# Nanobody substitutions at the surface of a bacterial ADP-ribose diphosphatase

The target was a bacterial ADP-ribose diphosphatase, an enzyme that hydrolyses ADP-ribose. The site on it was a surface of strands and loops, with aromatic and aliphatic side chains among charged ones.

Target sequence: MAKLKKPEILATNTVAQSKLFTIESLDLRFSNGEERTYERMKPSGRHAVLIVPVTKQGDLLMVREYAAGTDRYELGFPKGLIDPGESAEQAAQRELKEEIGFGANSMVALKEVVLAPSYFSSGMTLFIAQELYPETLQGDEPEPLQLVRWPLLQADDLLTHLDFSEARSITALMLAQRYLAQVAK

Starting nanobody (VHH) sequence: QWQLVESGGGLVQAGGSLRLSCTASGFTVSTEDLGWYRQTAGNEREWVALIFESGGTHYADSVKGRFTISRDNAKNTVYLQMNSLKPEDTAVYYCTADFAGYLDPDDRLYWGQGTPVTVSS

Structure prediction before any mutation:
């Protein structure tokens, strides 16, 4: 069997556009000659970070933030876009300080993930933050985020919590737990 | 019972140096996050320096490059070496254990009695 070859992009067209979103169609020819039209969100090149902050006492520092997509306050972790000129780690430090008022002396990348690769190319780097120190930066949120402190020993209750539903946040929690278990050895 | 005892404060001329000590009993300094705060009259306490269990450190911008936090596990003691002192460094200096208790100050934050430092111009 030959190695996989990406289909050839024959044409790209904008089929819908708003201020925040652009939907493109792609006319594709696969290596076997089959032709299809797929749709995707136009790639923006923007990347994000998400931070799992863990205290010395083993508590997760979480936030509740309004999410327009679900029209409710989702329980999750500090996160945001990487600004031009920042590394992912620099963005993680900035977002942590803006959203919960702490920096971290240890910031470790766990994994880069993609939300919905079939139609949305946005990537996110998941971090665990430890050795927290007080430092606040002014954020740009329309309202203050509600801080939530959750014992890591009660993570099973968190995994079943109805407000904790975002796949990247659940993945980050599980990877952070695995990281902590490995360094304790 | 955890206890912290600060010492080493005093009067010093601007540009001088002091070394503050914080001796712990009831716990081992090498397994905790420890730090120094300072307080001037009429103001809230200000974080100065932290040393984490890992040995990592963090400093306030106002003291970075001039102050060094360290620990001596054999003496169960944390130090704050203060160099190039300025009149603005005049304060009562406090040692604190279990910095994570800052997030829950009623539960686990321990403070010593404080040691006064006066820097004359």
């Amino acid at each position: 069997m030959a190695k996989l070859k990406k289909p050839e992009i024959l044409a790209t067209n904008t089929v819908a556009q708003s201020k925040l979103f652009t939907i493109e169609s792609l006319d594709l020819r696969f290596s076997n000659g089959e032709e299809r039209t797929y749709e995707r969100m136009k790639p923006s090149g923007r990347h994000a970070v998400l931070i799992v902050p863990v205290t010395k006492q083993g508590d997760l520092l979480m936030v509740r933030e309004y999410a327009a997509g679900t029209d409710r306050y989702e329980l999750g972790f500090p996160k945001g876009l990487i600004d031009p000129g920042e590394s992912a780690e620099q963005a993680a430090q900035r977002e942590l300080k803006e959203e919960i008022g702490f920096g971290a002396n240890s910031m470790v990348a766990l994994k880069e993930v993609v939300l919905a690769p079939s139609y949305f190319s946005s990537g996110m780097t998941l971090f665990i933050a430890q050795e927290l120190y007080p430092e606040t930066l002014q954020g740009d949120e329309p309202e203050p985020l509600q801080l939530v402190r959750w014992p890591l020993l009660q993570a099973d209750d968190l995994l079943t919590h109805l407000d904790f539903s975002e796949a990247r946040s659940i993945t980050a929690l599980m990877l952070a737990q695995r990281y902590l278990a490995q360094v304790a050895k | 019972q955890w206890q912290l005892v600060e010492s080493g404060g005093g009067l010093v001329q601007a540009g001088g140096s002091l070394r503050l000590s914080c001796t712990a009993s009831g716990f081992t300094v090498s397994t905790e996050d420890l730090g120094w705060y300072r307080q001037t009259a009429g103001n809230e306490r200000e974080w100065v320096a932290l040393i984490f269990e890992s040995g990592g450190t963090h400093y306030a911008d106002s003291v970075k490059g001039r102050f060094t936090i360290s620990r001596d596990n054999a003496k169960n003691t944390v130090y704050l070496q203060m160099n190039s002192l300025k009149p603005e460094d005049t304060a009562v200096y406090y040692c604190t254990a279990d910095f994570a208790g800052y997030l829950d100050p009623d539960d686990r934050l321990y403070w010593g009695q404080g040691t006064p430092v006066t820097v004359s111009s």

Numbering is sequential along each chain and follows no antibody scheme. All structures and binding outcomes were computational predictions, and none was measured.

In the starting model, binder L50, F52 and H58 of CDR2 gathered around target Y133, while binder W47 of the framework and Y102 of CDR3 lay against target P134. Binder T31 of CDR1 and E53 of CDR2 made polar contacts with target K56. Each step ranked a variant against the parent, meaning the best design up to that point.

## 1. L50E and A100E

Placed in the starting design, L50E and A100E appeared strongly unfavorable to predicted binding. Binder L50 had rested on target Y133, and binder A100, in CDR3, on target Q57. The variant could not be placed reliably, so its contacts were unknown. A carboxylate is plausibly a poor replacement for leucine beside an aromatic ring, but either substitution could have been responsible. The parent was kept.

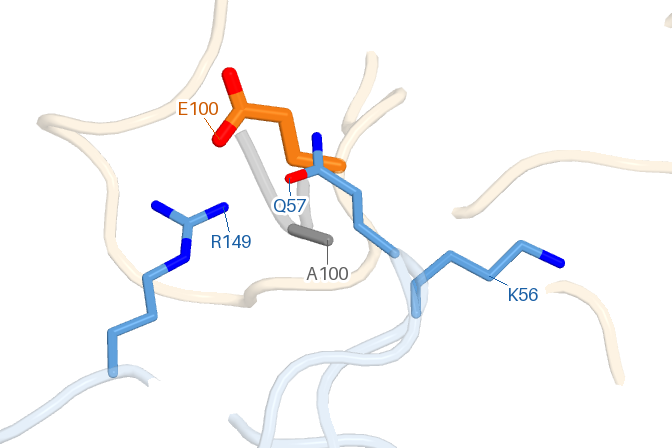
A100E with the variant laid onto the parent's pose, showing the old side chain in gray, the new one in orange and target K56, Q57 and R149 in blue. In every panel, a dashed line is a polar contact in that particular model; the text follows the consensus of the predictions, so the two can differ.

## 2. T31A and E32W

With T31A and E32W in CDR1, the binder's predicted hold on the target loosened. Binder T31 had made a backbone hydrogen bond to target K56, which binder E32 only grazed. No dependable pose emerged. Exchanging an acid for a bulky indole near that lysine may have cost electrostatic attraction, although the loss of threonine could also have mattered. Neither substitution was retained.

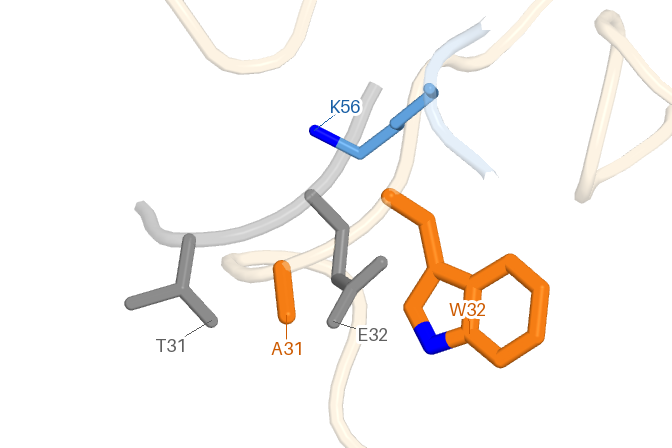
Binder T31A and E32W with target K56.

## 3. H58K and A100D

H58K in CDR2 and A100D in CDR3 moved predicted binding up relative to the parent. Binder K58 kept the histidine's contact with target Y133 and also reached target N105, perhaps because lysine is longer and more flexible. Binder D100 lay against target Q57 as alanine had, and binder D98 gained a backbone hydrogen bond to that glutamine. The contributions could not be separated, and both substitutions were carried forward.

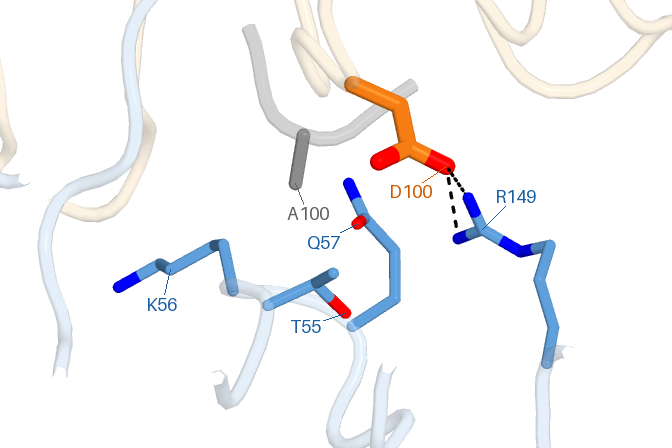
Binder A100D with target T55, K56, Q57 and R149.

## 4. T31Y, S54R and F99W

When T31Y, S54R and F99W were introduced, one in each CDR, the computed verdict was impaired binding. Binder W99 kept the phenylalanine's contact with target P134 and spread onto target F102 and L132. However, binder Y31 lost the backbone hydrogen bond to target K56, and binder R54 lost the serine's hydrogen bond to target E131. The backbone bond from binder D98 to target Q57 also disappeared. These polar losses apparently outweighed the added packing, and the parent stood.

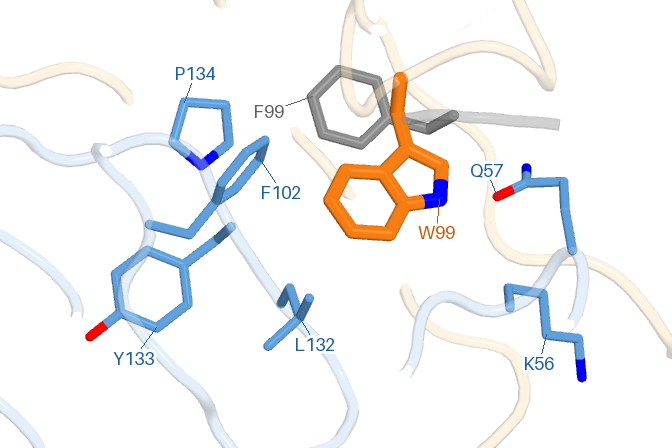
Binder F99W with target residues including F102, L132 and P134.

## 5. E32L and E53K

In the parent, E32L and E53K seemed highly unfavorable to modelled binding. Binder E53 had formed a salt bridge with target K56, and binder E32 sat at the edge of contact with it. The variant had no trustworthy pose, but removing both acids and setting a positive charge near the lysine probably worked against association. It was set aside.

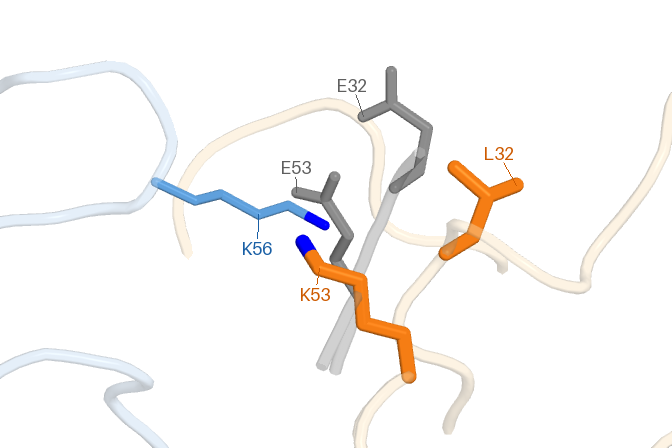
Binder E53K and E32L with target K56.

## 6. S54Y and D100Y

With S54Y and D100Y, the computed hold on the target loosened sharply. Binder S54 had hydrogen-bonded to target E131, and binder D100 had touched target Q57. Large rings may have been hard to accommodate in place of these short polar side chains, though the model was too uncertain to show where they went. The parent was unchanged.

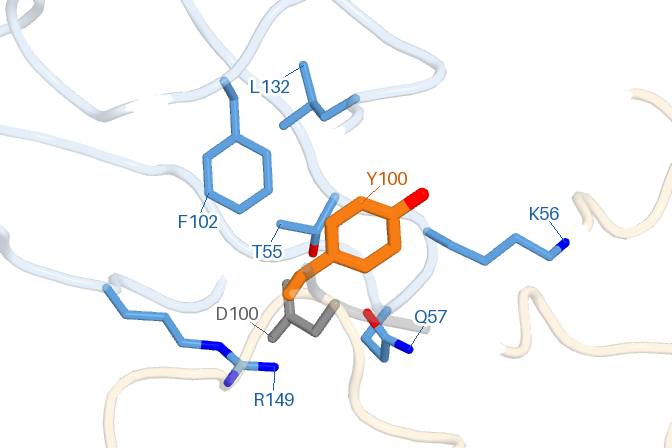
Binder D100Y with target residues including T55, K56, Q57 and L132.

## 7. T31W, K58L and D100K

T31W, K58L and D100K sent predicted binding far below that of the parent. Binder T31 had bonded to target K56, binder K58 had lain along target N105 and Y133, and binder D100 had met target Q57. No reliable arrangement was found for the variant. Reversing the charge at binder position 100, near target R149, was one possible cause among several. All three substitutions were dropped.

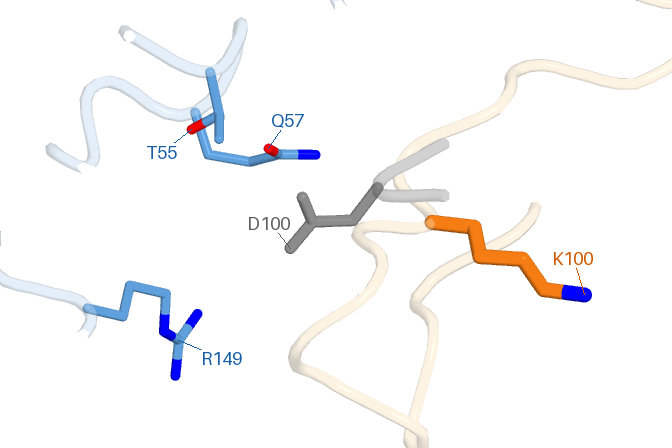
Binder D100K with target T55, Q57 and R149.

## 8. F52Y

When F52Y was introduced alone, the prediction was a severe impairment of binding. Binder F52 had nestled among target N105, E131, L132 and Y133, whereas the tyrosine variant could not be positioned with confidence. Since tyrosine adds only a hydroxyl, this spot probably lacked either room or a suitably placed hydrogen-bond partner at the ring's tip. Phenylalanine was retained.

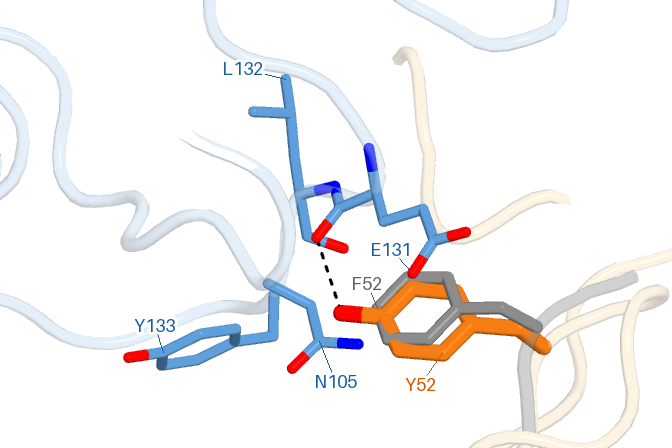
Binder F52Y with target N105, E131, L132 and Y133.

## 9. D98I

Placed in CDR3 of the parent, D98I appeared favorable to predicted binding. The aspartate had hydrogen-bonded to target Q57, while the isoleucine lay against target Y133 and P134 in a shifted pose. Binder W47 traded its contact with target P134 for a hydrogen bond to target E135, and binder D61 no longer sat close to that like-charged residue. Binder D100 reached target F102 and L132, although binder F52 left the latter. Both nonpolar packing and reduced repulsion may have helped. This variant became the parent.

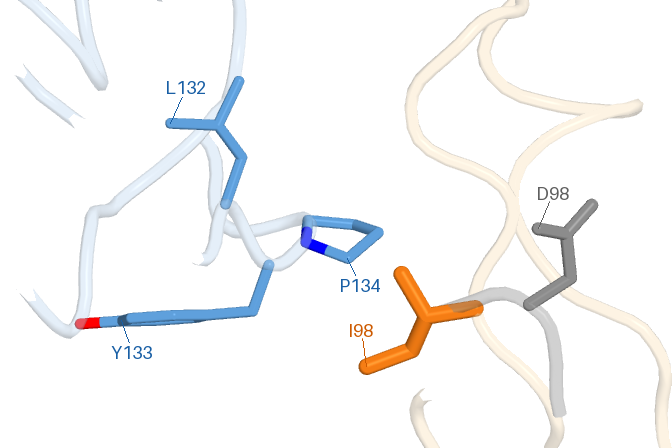
Binder D98I with target L132, Y133 and P134, the old binder laid onto the new pose.

## 10. L103I

With L103I in CDR3, the binder's modelled hold weakened. The leucine had contacted target L147 and R149, and the isoleucine touched both of these as well as target V148. The contacts therefore did not explain the loss. Branching closer to the backbone may have suited the loop less well, and leucine stayed.

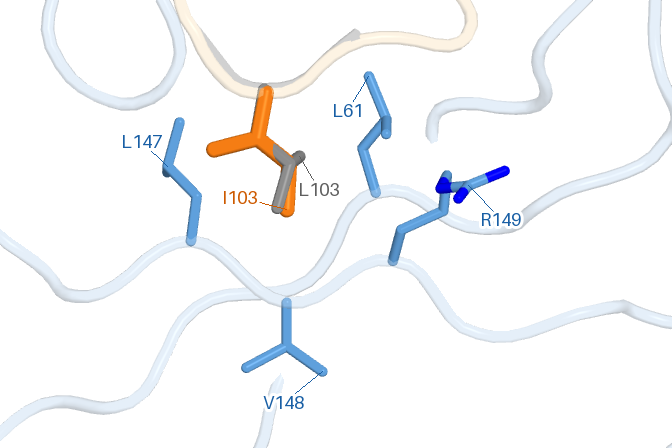
Binder L103I with target L61, L147, V148 and R149.

## 11. L50V and L109M

L50V in CDR2 and L109M in CDR3 brought computed binding down steeply from the parent. The shorter valine scarcely reached target Y133, and the methionine made no consistent contact where leucine had met target P134. Binder I98 also lost target Y133, and the hydrogen bonds from binder W47 and D100 to the target disappeared. Despite some regained contacts, thinner packing around target Y133 was a likely contributor. Both leucines were kept.

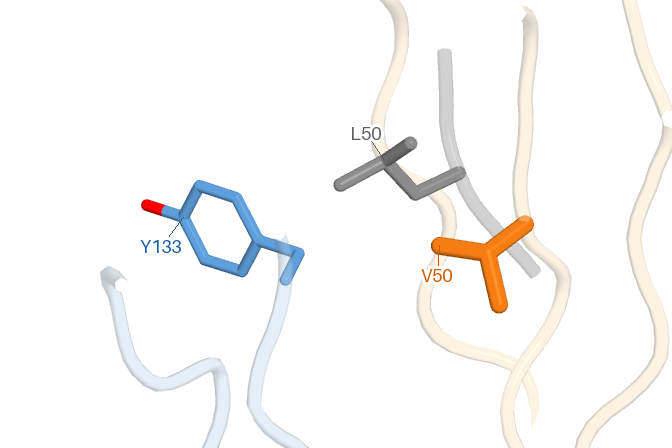
Binder L50V with target Y133.

## 12. T31S and R108P

When T31S and R108P were introduced, the predicted result was greatly impaired binding. Binder R108, in CDR3, had hydrogen-bonded to the backbone of target I100 and G101 and leaned on target F102. Proline cannot donate such bonds and found no stable contact. Binder S31 lost the backbone hydrogen bond to target K56, and the pose shifted. Either loss could have mattered, and the variant was not pursued.

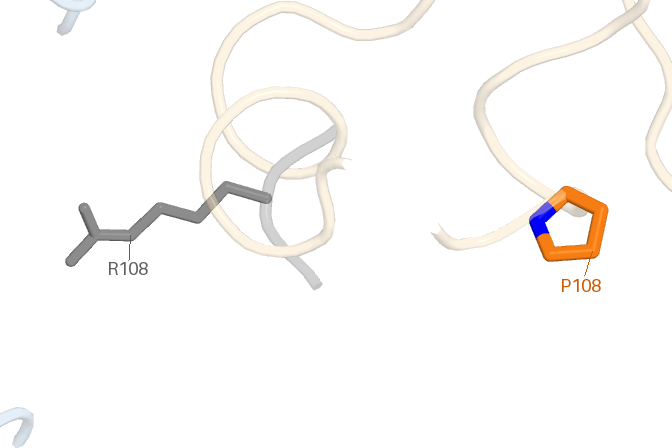
Binder R108P, with the old binder laid onto the new pose and no target residue near enough to be drawn.

## 13. D33N and E53D

In the parent, D33N in CDR1 and E53D in CDR2 seemed favorable to computed binding. Both original acids had formed salt bridges with target K56. Afterwards, binder N33 only brushed the lysine, and binder D53 lay against it without a bridge. These local changes did not account for the gain, though a new backbone hydrogen bond between binder T57 and target N105 may have contributed. Both substitutions were carried forward.

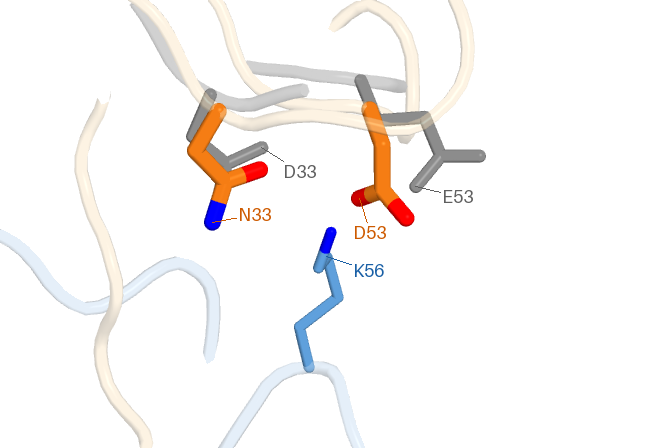
Binder E53D and D33N with target K56.

## 14. D53E

With the reversion D53E, the predicted hold on the target slackened. Either acid rested against target K56, but the glutamate variant lost the bond from binder T57 to target N105 and the contact of binder R108 with target P134. This step isolated a preference for aspartate when binder N33 was present, possibly because the longer side chain altered how the binder sat. Binder D53 remained.

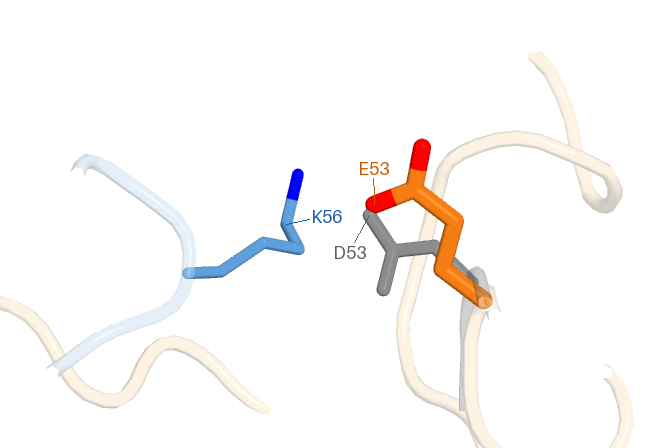
Binder D53E with target K56.

## 15. G56S, I98F and Y102G

G56S in CDR2, together with I98F and Y102G in CDR3, raised predicted binding above that of the parent. Binder F98 covered target Y133 and P134 as isoleucine had, and its ring may have matched them better. Binder positions 56 and 102 were marginal to the interface before and after. Binder D53 gained a salt bridge with target K56, and binder D100 settled against that lysine while leaving target F102. The bond from binder T57 to target N105 was lost, suggesting that it was dispensable. No single substitution could be credited, and all were kept.

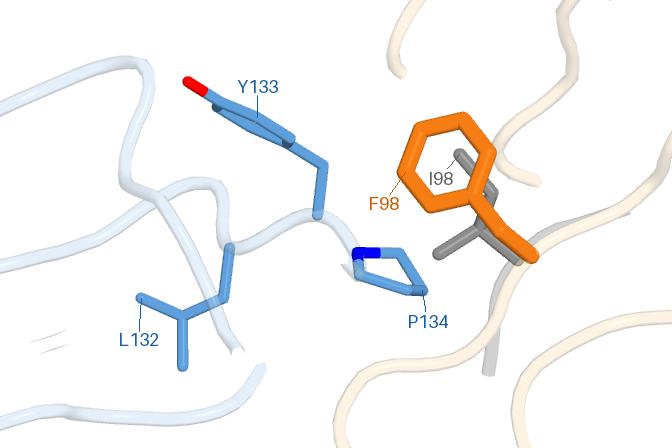
Binder I98F with target L132, Y133 and P134.

## The best-ranked design and the target's preferences

The variant from step 15 ranked highest, far above the start in predicted binding, and its interface was modelled with confidence. It carried D33N, E53D, G56S, H58K, D98F, A100D and Y102G.

Final sequence: QWQLVESGGGLVQAGGSLRLSCTASGFTVSTENLGWYRQTAGNEREWVALIFDSGSTKYADSVKGRFTISRDNAKNTVYLQMNSLKPEDTAVYYCTAFFDGGLDPDDRLYWGQGTPVTVSS

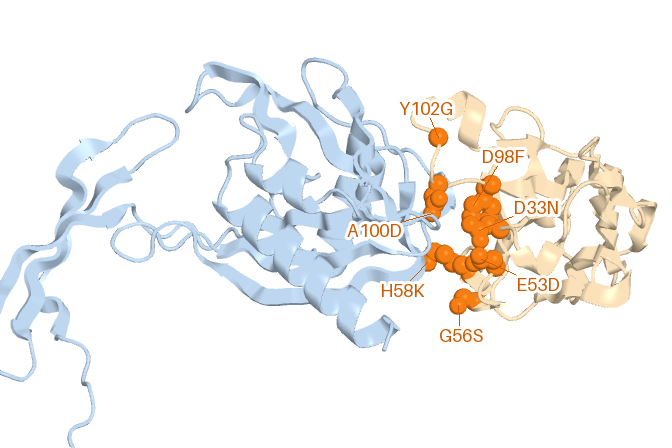
The whole final complex, with the target in pale blue, the binder in pale orange and side chains that differ from the start as orange spheres.

The predictions favored nonpolar cover over target Y133 and P134, supplied by binder W47, L50, F52, F98 and L109 and flanked by the long side chain of binder K58. Single substitutions supported phenylalanine at binder position 52, a hydrophobic residue at 98, and leucine at 103 against target L147 and R149.

Around this core, they favored acidic and hydrogen-bonding partners for target K56: binder E32 and the short D53 for salt bridges, T31 for its backbone bond, and D100 for a bond to the lysine's backbone. Binder S54 supplied a small donor for target E131, and binder R108 a long one for the backbone of target I100 and G101.

The clearest changes to avoid in the binder were F52Y, L103I and D53E. Combined substitutions argued less directly against a charged or shorter residue at binder position 50, positive charge at 53 or 100, bulky residues at 31, 32, 54 or 100, and replacement of R108 or L109.